# Nanobody design against Micromonas complex I assembly factor 3

The target is NADH dehydrogenase [ubiquinone] 1 alpha subcomplex assembly factor 3 from Micromonas, possibly a single domain of it: MGAGGSSVIDTYTERGFVVGGVEHRGSVFLYQDMTLLWKVKDIAEVTQASLTAAHALRPPPDLLIVGCGARIGALPRETAEFFRDGETAVEVLDTPNAVATYNILVQEGRSVAAAMILPRTEG

The starting binder is a 118-residue nanobody (VHH): EVQLQESGGGLVQAGGSLRLSCAASGSISGFDMIGWYRQAPGKQREVVAVILRSGSTGYVDSVKGRFTISRDNAKNTVYLQMNSLKPEDTAVYYCNVRNWSVPEYSEWGKGTLVTVSS

Predicted complex (target, then binder):
């Protein structure tokens, strides 16, 4: 059970994320107590369109953490530029660190959302 | 772009204390998040503590109450005060600065080894 109105990520495997005791198979998007399946499997697939849920959040979070898989990567330039002028900053981390950072910030009461790609060696 | 150099690692007995420093080659006041991470042998690098531009701090549960992250913007230095050290804290410790607006300015330090003997 997460602190306040936001759920922490309990654990993850190469197949899914456990949030609030419930297993979600595949990539996930999290904000407050909402968990959605996310069809993105690779950082290169992260676009304005694939982050539609993040774009529509109300209230908008201060920060979106993107877990980009087993290795650190970067958002496509166009996607990064789209969020640069918005209300939500974007942070990209390898998924293990993204999970830990998200959990820290949620437990400290921060306004944070997460979009997590599984940390696996293949698509 | 900023370069980071950690120092303060070493061998210490369980229950002891160390203070790690991360000296930056330029201003750190503009980074959105600064953190300390650690990598134990055979394990993945994991976040330990973060400090945000606002000054807010966060810690993983395993170090909460024992470790304190702080920064001195005038010296462009970030610190990790580590108290009540345990053998499980043995790892190479890295600092990291994150710029959310210009991700290519984000950087890692080279690491400093902390060994906690029982």
């Amino acid at each position: 059970m997460g602190a306040g109105g936001s759920s922490v990520i309990d654990t993850y495997t190469e197949r899914g994320f456990v949030v609030g005791g419930v297993e979600h198979r595949g990539s996930v998007f999290l904000y407050q107590d909402m968990t959605l399946l996310w069809k993105v499997k690779d950082i290169a697939e992260v676009t304005q369109a694939s982050l539609t849920a993040a774009h529509a959040l109300r209230p908008p979070p201060d920060l979106l953490i993107v877990g980009c898989g087993a290795r650190i990567g970067a958002l496509p330039r166009e996607t990064a530029e789209f969020f640069r002028d918005g209300e939500t900053a974007v942070e990209v981390l390898d998924t293990p660190n993204a999970v830990a950072t998200y959990n820290i910030l949620v437990q400290e009461g921060r306004s944070v959302a997460a979009a997590m790609i599984l940390p696996r060696t293949e698509g | 772009e900023v370069q980071l150099q950690e120092s303060g690692g070493g061998l210490v007995q369980a229950g002891g204390s160390l203070r790690l420093s991360c000296a930056a080659s330029g201003s750190i006041s503009g980074f959105d998040m600064i953190g300390w991470y650690r990598q134990a042998p055979g394990k993945q690098r994991e976040v330990v503590a973060v400090i945000l531009r606002s000054g807010s701090t966060g810690y993983v549960d395993s170090v909460k109450g024992r470790f304190t992250i702080s920064r001195d913007n005038a010296k462009n230095t970030v610190y990790l005060q580590m108290n009540s050290l345990k053998p499980e804290d043995t790892a190479v410790y890295y600092c990291n600065v994150r710029n959310w607006s210009v991700p290519e300015y984000s950087e890692w330090g080279k690491g400093t080894l902390v060994t906690v003997s029982s």

Numbering is sequential along each chain, without an antibody scheme. The site combines helix, strand and loop. At the start, binder framework residues R45 and V47 make backbone hydrogen bonds to target N97, and V47 rests on target A100 and I104. In the binder's loops, M33 (CDR1) meets target T101 and L52 (CDR2) lies against target L105 and R110. From CDR3, R98 forms a salt bridge with target E91, and W100 covers target L63, A89 and E91.

All contacts and outcomes here are computed from predicted structures and their interfaces, not measured. Each round makes swaps in the parent sequence, the best binder so far, and only an improvement replaces it.

Round 1. The swaps are S to R at position 56 and Y to T at position 59, both in CDR2. S56 has no stable contact, and Y59 grazes target I104. The pair is predicted to improve binding and is kept. R56 forms a salt bridge with target E108, lies against it and hydrogen-bonds to its backbone, while T59 remains marginal. The charge pair may help, though neither swap is tested alone.

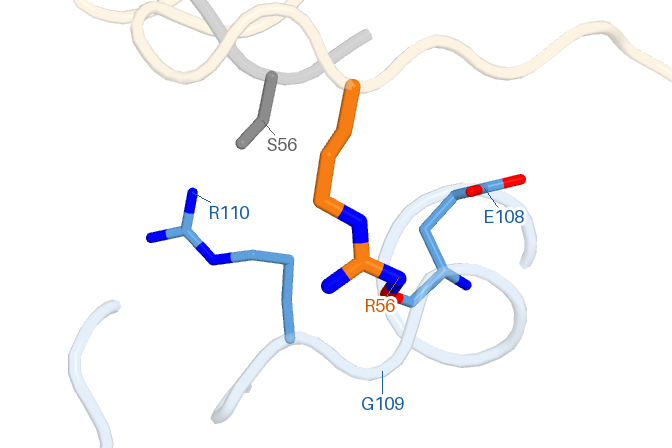
S to R at position 56 near target E108, G109 and R110, with the old side chain gray, the new one orange and target residues blue. Dashes in these pictures mark polar contacts in a single prediction; the discussion ignores those that don't recur across predictions.

Round 2. R to S at position 56 removes the partner of target E108, and S to R at position 101 replaces a CDR3 residue with no lasting contact. This variant is more likely to bind, by the model, and becomes the parent sequence. R101 hydrogen-bonds to the backbone of target G86 and E87 and meets target A89, which binder W100 releases. Binder Q44 gains a bond to the backbone of target A70. These gains apparently outweigh the lost salt bridge.

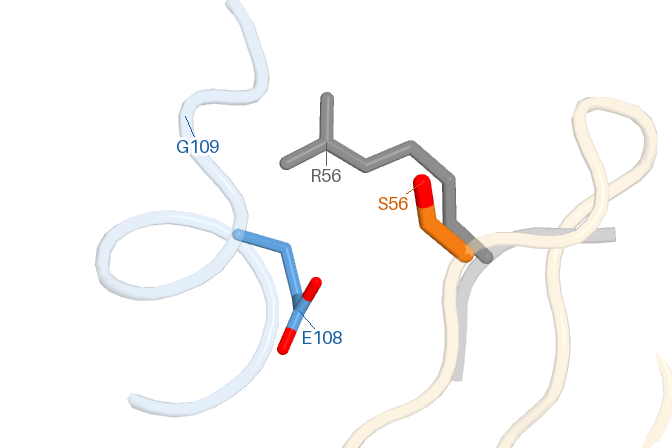
R to S at position 56, with target E108 and G109.

Round 3. D to S at position 32, in CDR1, comes with L to V at position 52. D32 has no regular partner, while L52 lies against target L105 and R110. The swaps are predicted to impair binding greatly and are dropped. S32 finds no partner either, and V52 only brushes target L105, suggesting that valine is too short in this pose.

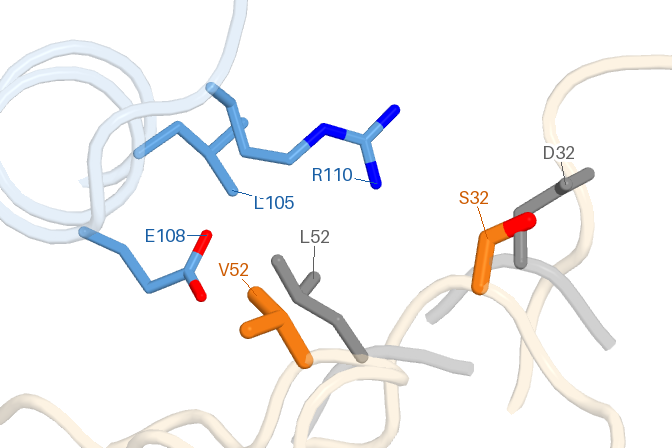
L to V at position 52 and D to S at position 32, with target L105, E108 and R110.

Round 4. D to S at position 32 and L to V at position 52 return, alongside S to D at position 54 in CDR2 and N to K at position 99 in CDR3. Of the old residues, only L52 holds the target, at L105 and R110. The set is predicted to improve binding, and all four swaps enter the parent sequence. In a shifted pose, D54 forms a salt bridge with target R110 despite the nearby negative charge of target D62. V52 fits against target L63, L105 and R110, S32 hydrogen-bonds to target E91, and K99 makes no stable contact. Binder M33, R53 and S56 gain contacts with target E91, E87 and R110 respectively, while binder Q44 leaves target A70 and W100 leaves target L63. The swaps at 54 and 99 together separate this result from round 3, plausibly because the salt bridge favors a pose that suits the smaller residues.

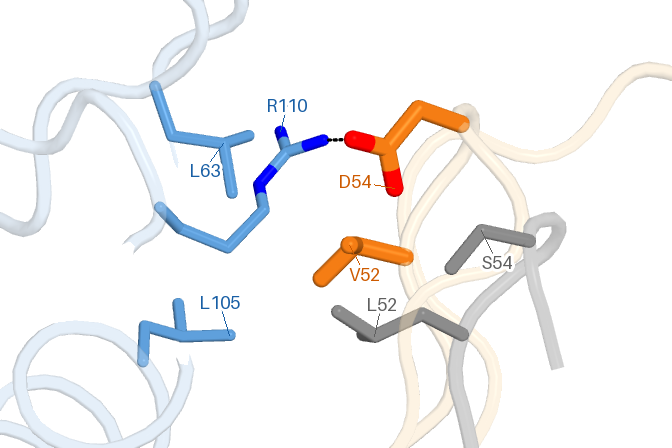
L to V at position 52 and S to D at position 54, with target L63, L105 and R110.

Round 5. S to Y at position 32 replaces a hydrogen-bond partner of target E91, and V to L at position 102 alters a CDR3 residue lying on target helix residues A80, E81 and R84. By the model, the variant is far less likely to bind. It has no reliable pose to inspect, but both side chains grow, so crowding is possible.

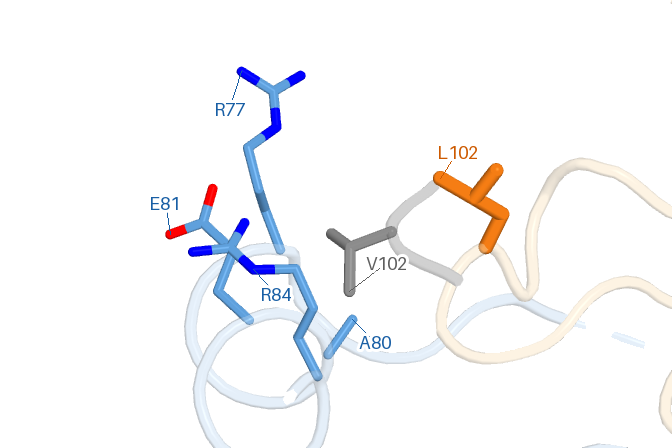
V to L at position 102, with target R77, A80, E81 and R84.

Round 6. The swaps are R to N at position 53 and E to Q at position 104. In CDR2, R53 hydrogen-bonds to the backbone of target D62 and E87, and in CDR3, E104 rests on target V92. The prediction is severely impaired binding. The binder cannot be placed with confidence. Asparagine may lack arginine's reach, though either lost charge could also matter.

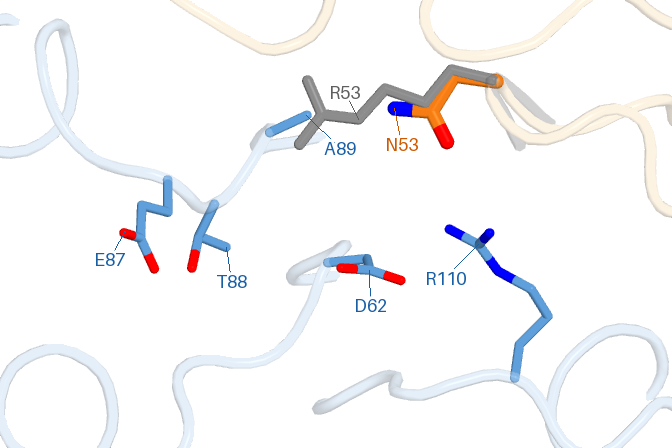
R to N at position 53, overlaid on the parent pose, with target D62, E87, T88, A89 and R110.

Round 7. V to L at position 52 changes the contact with target L63, L105 and R110, and E to G at position 104 removes the side chain on target V92. Together they are predicted to impair binding. L52 keeps target L105 and R110 but misses L63, and G104 hardly reaches target V92. Binder R53 also loses its bond to target E87. New contacts with target A80, L93 and N97 seem not to compensate.

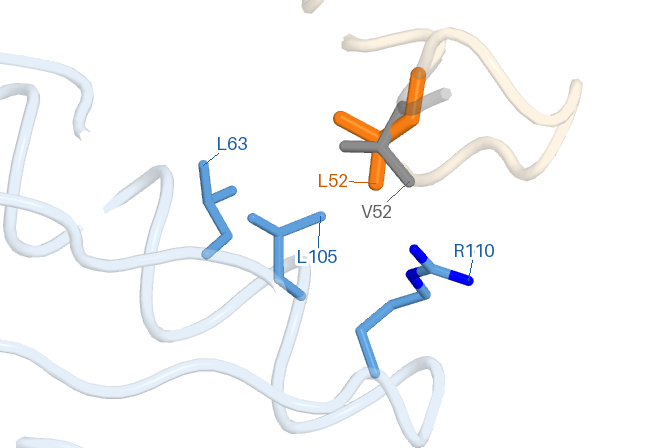
V to L at position 52, with target L63, L105 and R110.

Round 8. R to K at position 53 is paired with V to I at position 102. R53 bonds to the backbone of target D62 and E87, and V102 sits on target A80, E81 and R84. Binding is much less likely, by the model. I102 keeps those helix contacts, but K53 holds nothing and binder V52 loses target L63. This points toward position 53, where lysine keeps the charge but lacks arginine's branched set of hydrogen-bond donors.

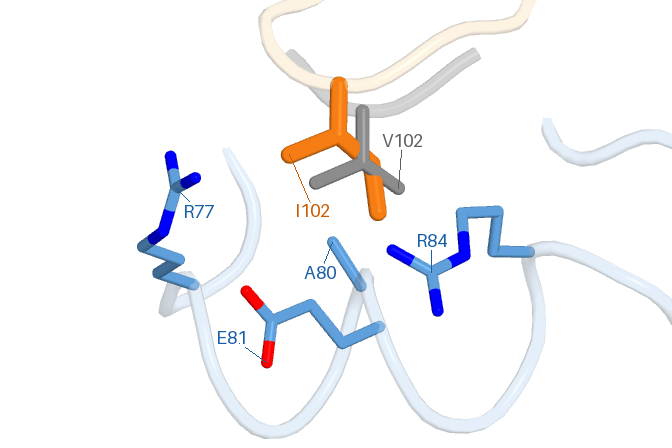
V to I at position 102, with target R77, A80, E81 and R84.

Round 9. This round combines V to L at position 52, D to S at position 54, T to Y at position 59 and V to R at position 102. V52 and D54 hold the patch around target R110, T59 grazes target I104, and V102 lies on the helix around target E81. The combination is predicted to impair binding heavily. The pose shifts, L52 misses target L63, S54 has no salt bridge and R102 has no stable contact. Weakening two patches probably costs more than binder R101 gains from bonds to the backbone of target R84 and G86.

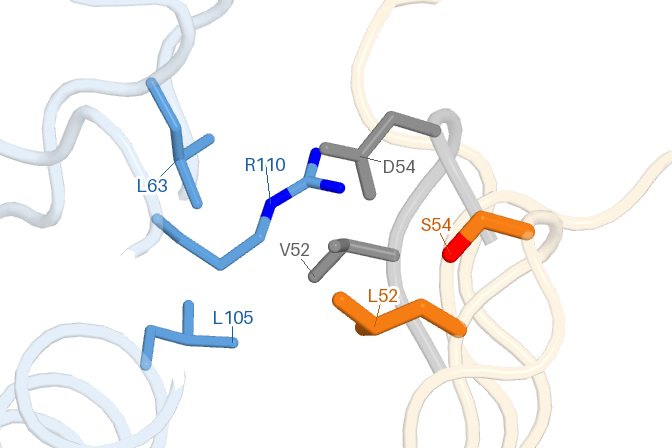
V to L at position 52 and D to S at position 54, with target L63, L105 and R110.

Round 10. S to G at position 32 and R to A at position 98 replace two partners of target E91; R98 also bonds to the backbone of target V92. The model makes this variant far less likely to bind. It adopts a different pose, with G32 just reaching target T52 and A98 just reaching target A56. The polar contacts around target E91 may therefore help locate the binder.

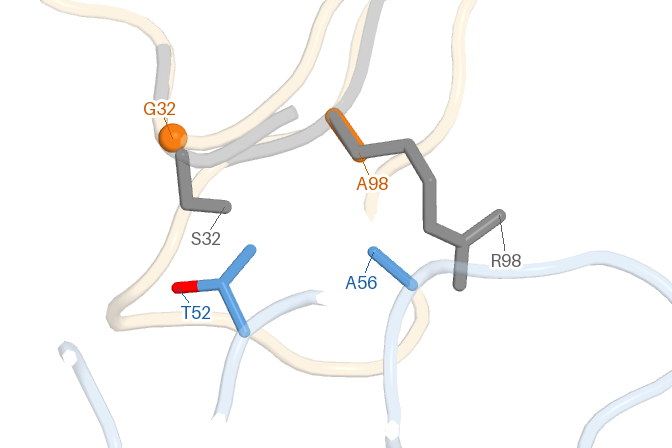
R to A at position 98 and S to G at position 32, with the old binder overlaid on the new pose beside target T52 and A56.

Round 11. The swaps are S to Q at position 56 and W to Y at position 100. S56 touches target R110, while W100 spans target A80, F83, R84, A89 and V90 and bonds to the F83 backbone. They are predicted to impair binding. Q56 keeps target R110 and adds a bond to the backbone of target E108. Y100 bonds to the backbone of target A80 and retains F83, R84 and V90, but loses A89. Binder V52, D54 and R98 each lose a packing contact, and R53 nears the like charge of target R110. The smaller ring may fill its space less well, though either swap could be responsible.

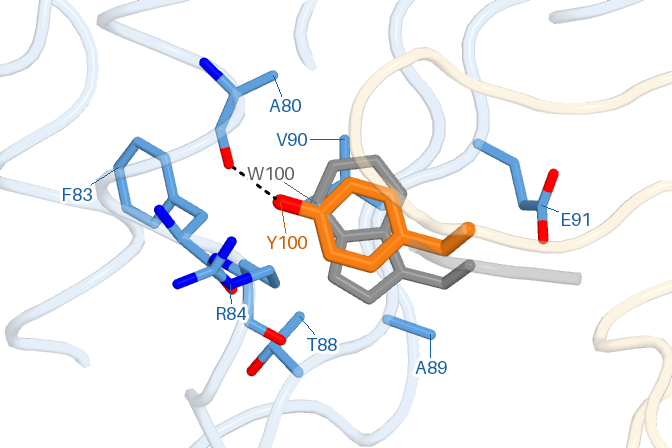
W to Y at position 100, with target A80, F83, R84, T88, A89, V90 and E91.

Round 12. M to N at position 33 changes the residue on target E91 and T101, and W to S at position 100 removes the ring lying between the target's F83 helix and V90 strand. Predicted binding is sharply impaired. No trustworthy pose emerges, plausibly because small polar groups cannot replace the nonpolar surface these residues bury.

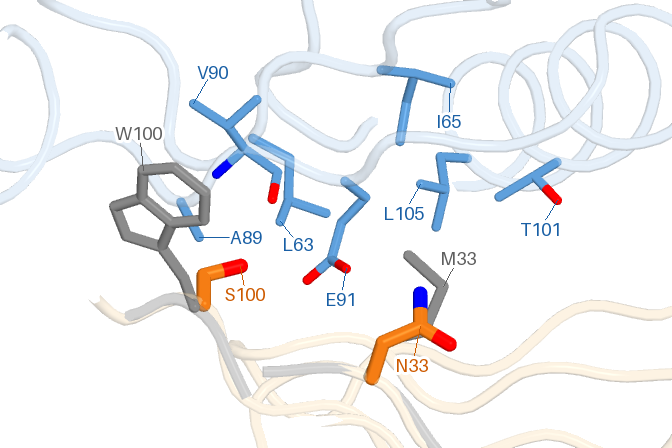
W to S at position 100 and M to N at position 33, overlaid on the parent pose, with target L63, I65, A89, V90, E91, T101 and L105.

Round 13. S to T at position 32 accompanies V to N at position 50, in CDR2. S32 bonds to target E91, and V50 lightly touches target I104 and L105. The result is much less likely to bind, by the model. The pose moves, neither new residue holds the target, binder M33 loses target T101, and V52 loses target L105 and R110. Either threonine's extra methyl or a polar amide beside the nonpolar patch could unsettle the fit.

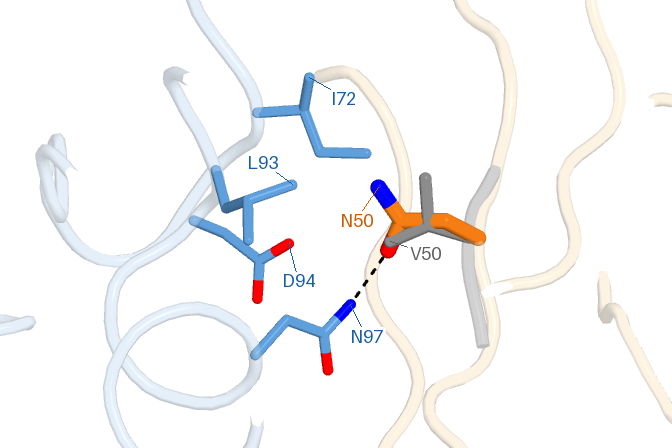
V to N at position 50, with the old binder overlaid on the new pose beside target I72, L93, D94 and N97.

Round 14. CDR2 takes G to Y at position 58 and T to S at position 59. Both old residues skim target I104, and G58 also skims target E108. The swaps are predicted to impair binding greatly. No dependable pose shows why, but there may be no room for a ring in glycine's place.

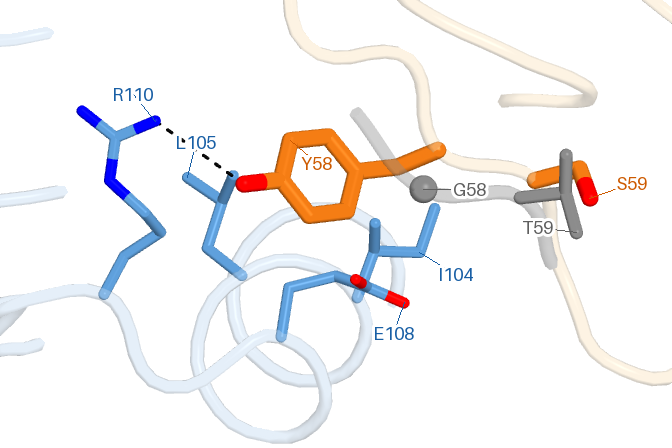
G to Y at position 58 and T to S at position 59, with target I104, L105, E108 and R110.

Round 15. The swaps are S to R at position 32, G to M at position 58, R to V at position 98 and V to Y at position 102. S32 and R98 engage target E91, G58 borders target I104 and E108, and V102 meets target A80, E81 and R84. By the model, binding becomes far less likely. The binder's placement is uncertain, so added bulk and the lost salt bridge are only candidate causes.

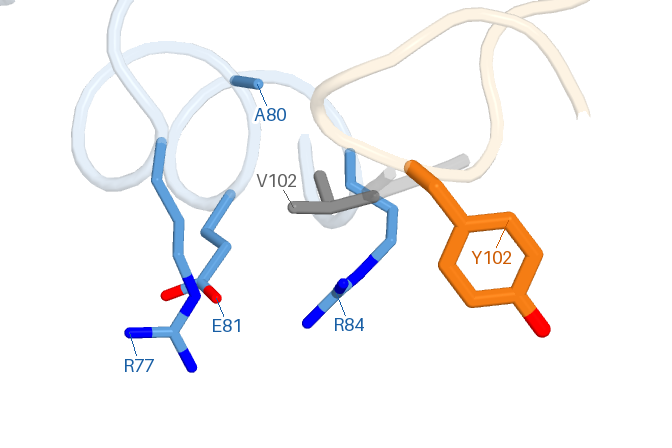
V to Y at position 102, with target R77, A80, E81 and R84.

Round 16. S to R at position 32 now comes with S to D at position 56, R to I at position 98 and W to I at position 100. S32 and R98 hold target E91, S56 touches target R110, and W100 covers the patch around target F83. A large impairment of binding is predicted. The model settles on no clear pose, perhaps because a salt bridge and the broad aromatic contact disappear together.

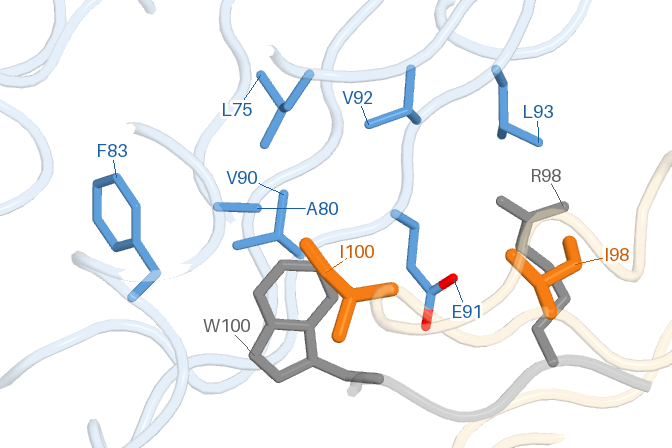
W to I at position 100 and R to I at position 98, overlaid on the parent pose, with target L75, A80, F83, V90, E91, V92 and L93.

Round 17. D to T at position 54 and S to N at position 56 change two residues lying against target R110, one of them its salt-bridge partner. This variant is far less likely to bind, by the model. Neither new residue keeps a contact, binder S32 and M33 lose target E91, and V52 loses target L105. The hold on target R110 appears to support the neighboring contacts.

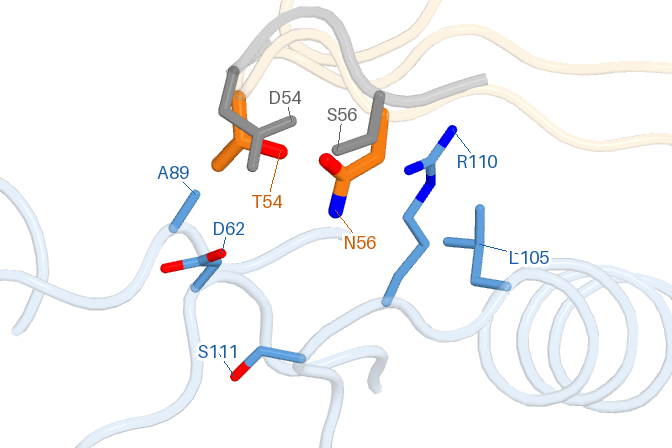
D to T at position 54 and S to N at position 56, with the old binder overlaid on the new pose beside target D62, A89, L105, R110 and S111.

Round 18. The swaps are S to D at position 32, D to S at position 54, T to Y at position 59 and V to I at position 102. The old residues meet target E91, R110, I104 (faintly) and the helix around E81, respectively. The set is predicted to impair binding severely. No reliable pose results, but D32 could repel target E91, and S54 cannot form the salt bridge.

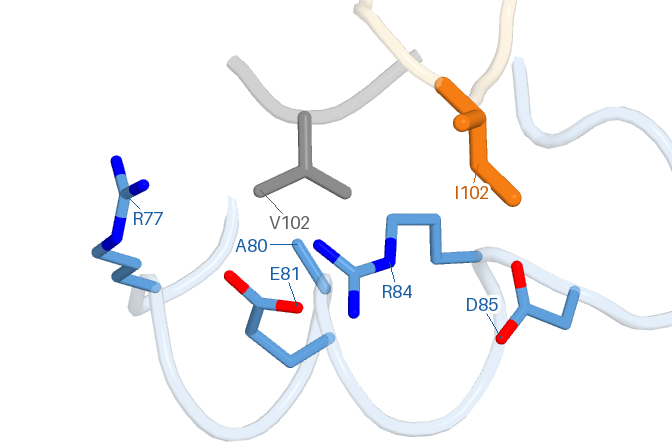
V to I at position 102, overlaid on the parent pose, with target R77, A80, E81, R84 and D85.

The best design is the parent sequence established in round 4: EVQLQESGGGLVQAGGSLRLSCAASGSISGFSMIGWYRQAPGKQREVVAVIVRDGSTGTVDSVKGRFTISRDNAKNTVYLQMNSLKPEDTAVYYCNVRKWRVPEYSEWGKGTLVTVSS

It differs from the start by carrying S32, V52, D54, T59, K99 and R101. By the model it is far more likely to bind, and its interface is predicted with confidence.

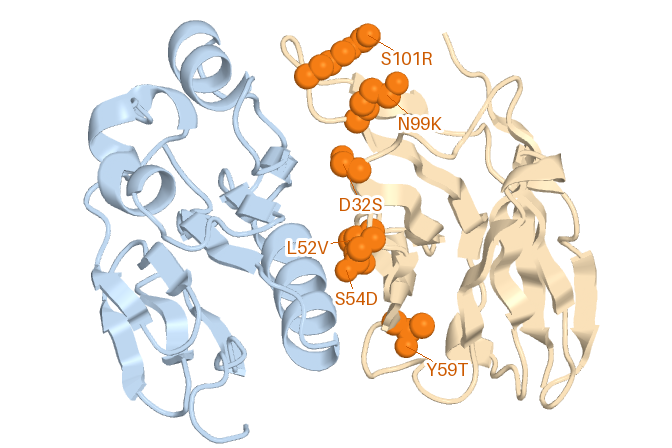
The final complex, with the target pale blue, the binder pale orange and side chains that differ from the start as orange spheres.

The predictions favor a binder that holds three patches, supported by backbone bonds from its R45 and V47 to target N97 and by its V60 on target I104. Around target R110, they favor an acid at binder position 54 together with a compact valine at 52, a small serine at 56, and an arginine at 53 that reaches the target backbone. Around target E91 and V92, they favor serine at binder position 32, methionine at 33, a salt-bridging arginine at 98 and glutamate at 104. Along target A80 to R84, they favor a large aromatic tryptophan at binder position 100 and a small nonpolar valine at 102.

Because swaps always come in groups, the cautions for single positions are inferences. The predictions disfavor removing the charges at binder positions 54 and 98, shortening 53, shrinking 100, adding bulk at 32 or 58, and making 50 polar. They also favor S32 and V52 only in context, since that pair fares much worse without the accompanying D54 and K99.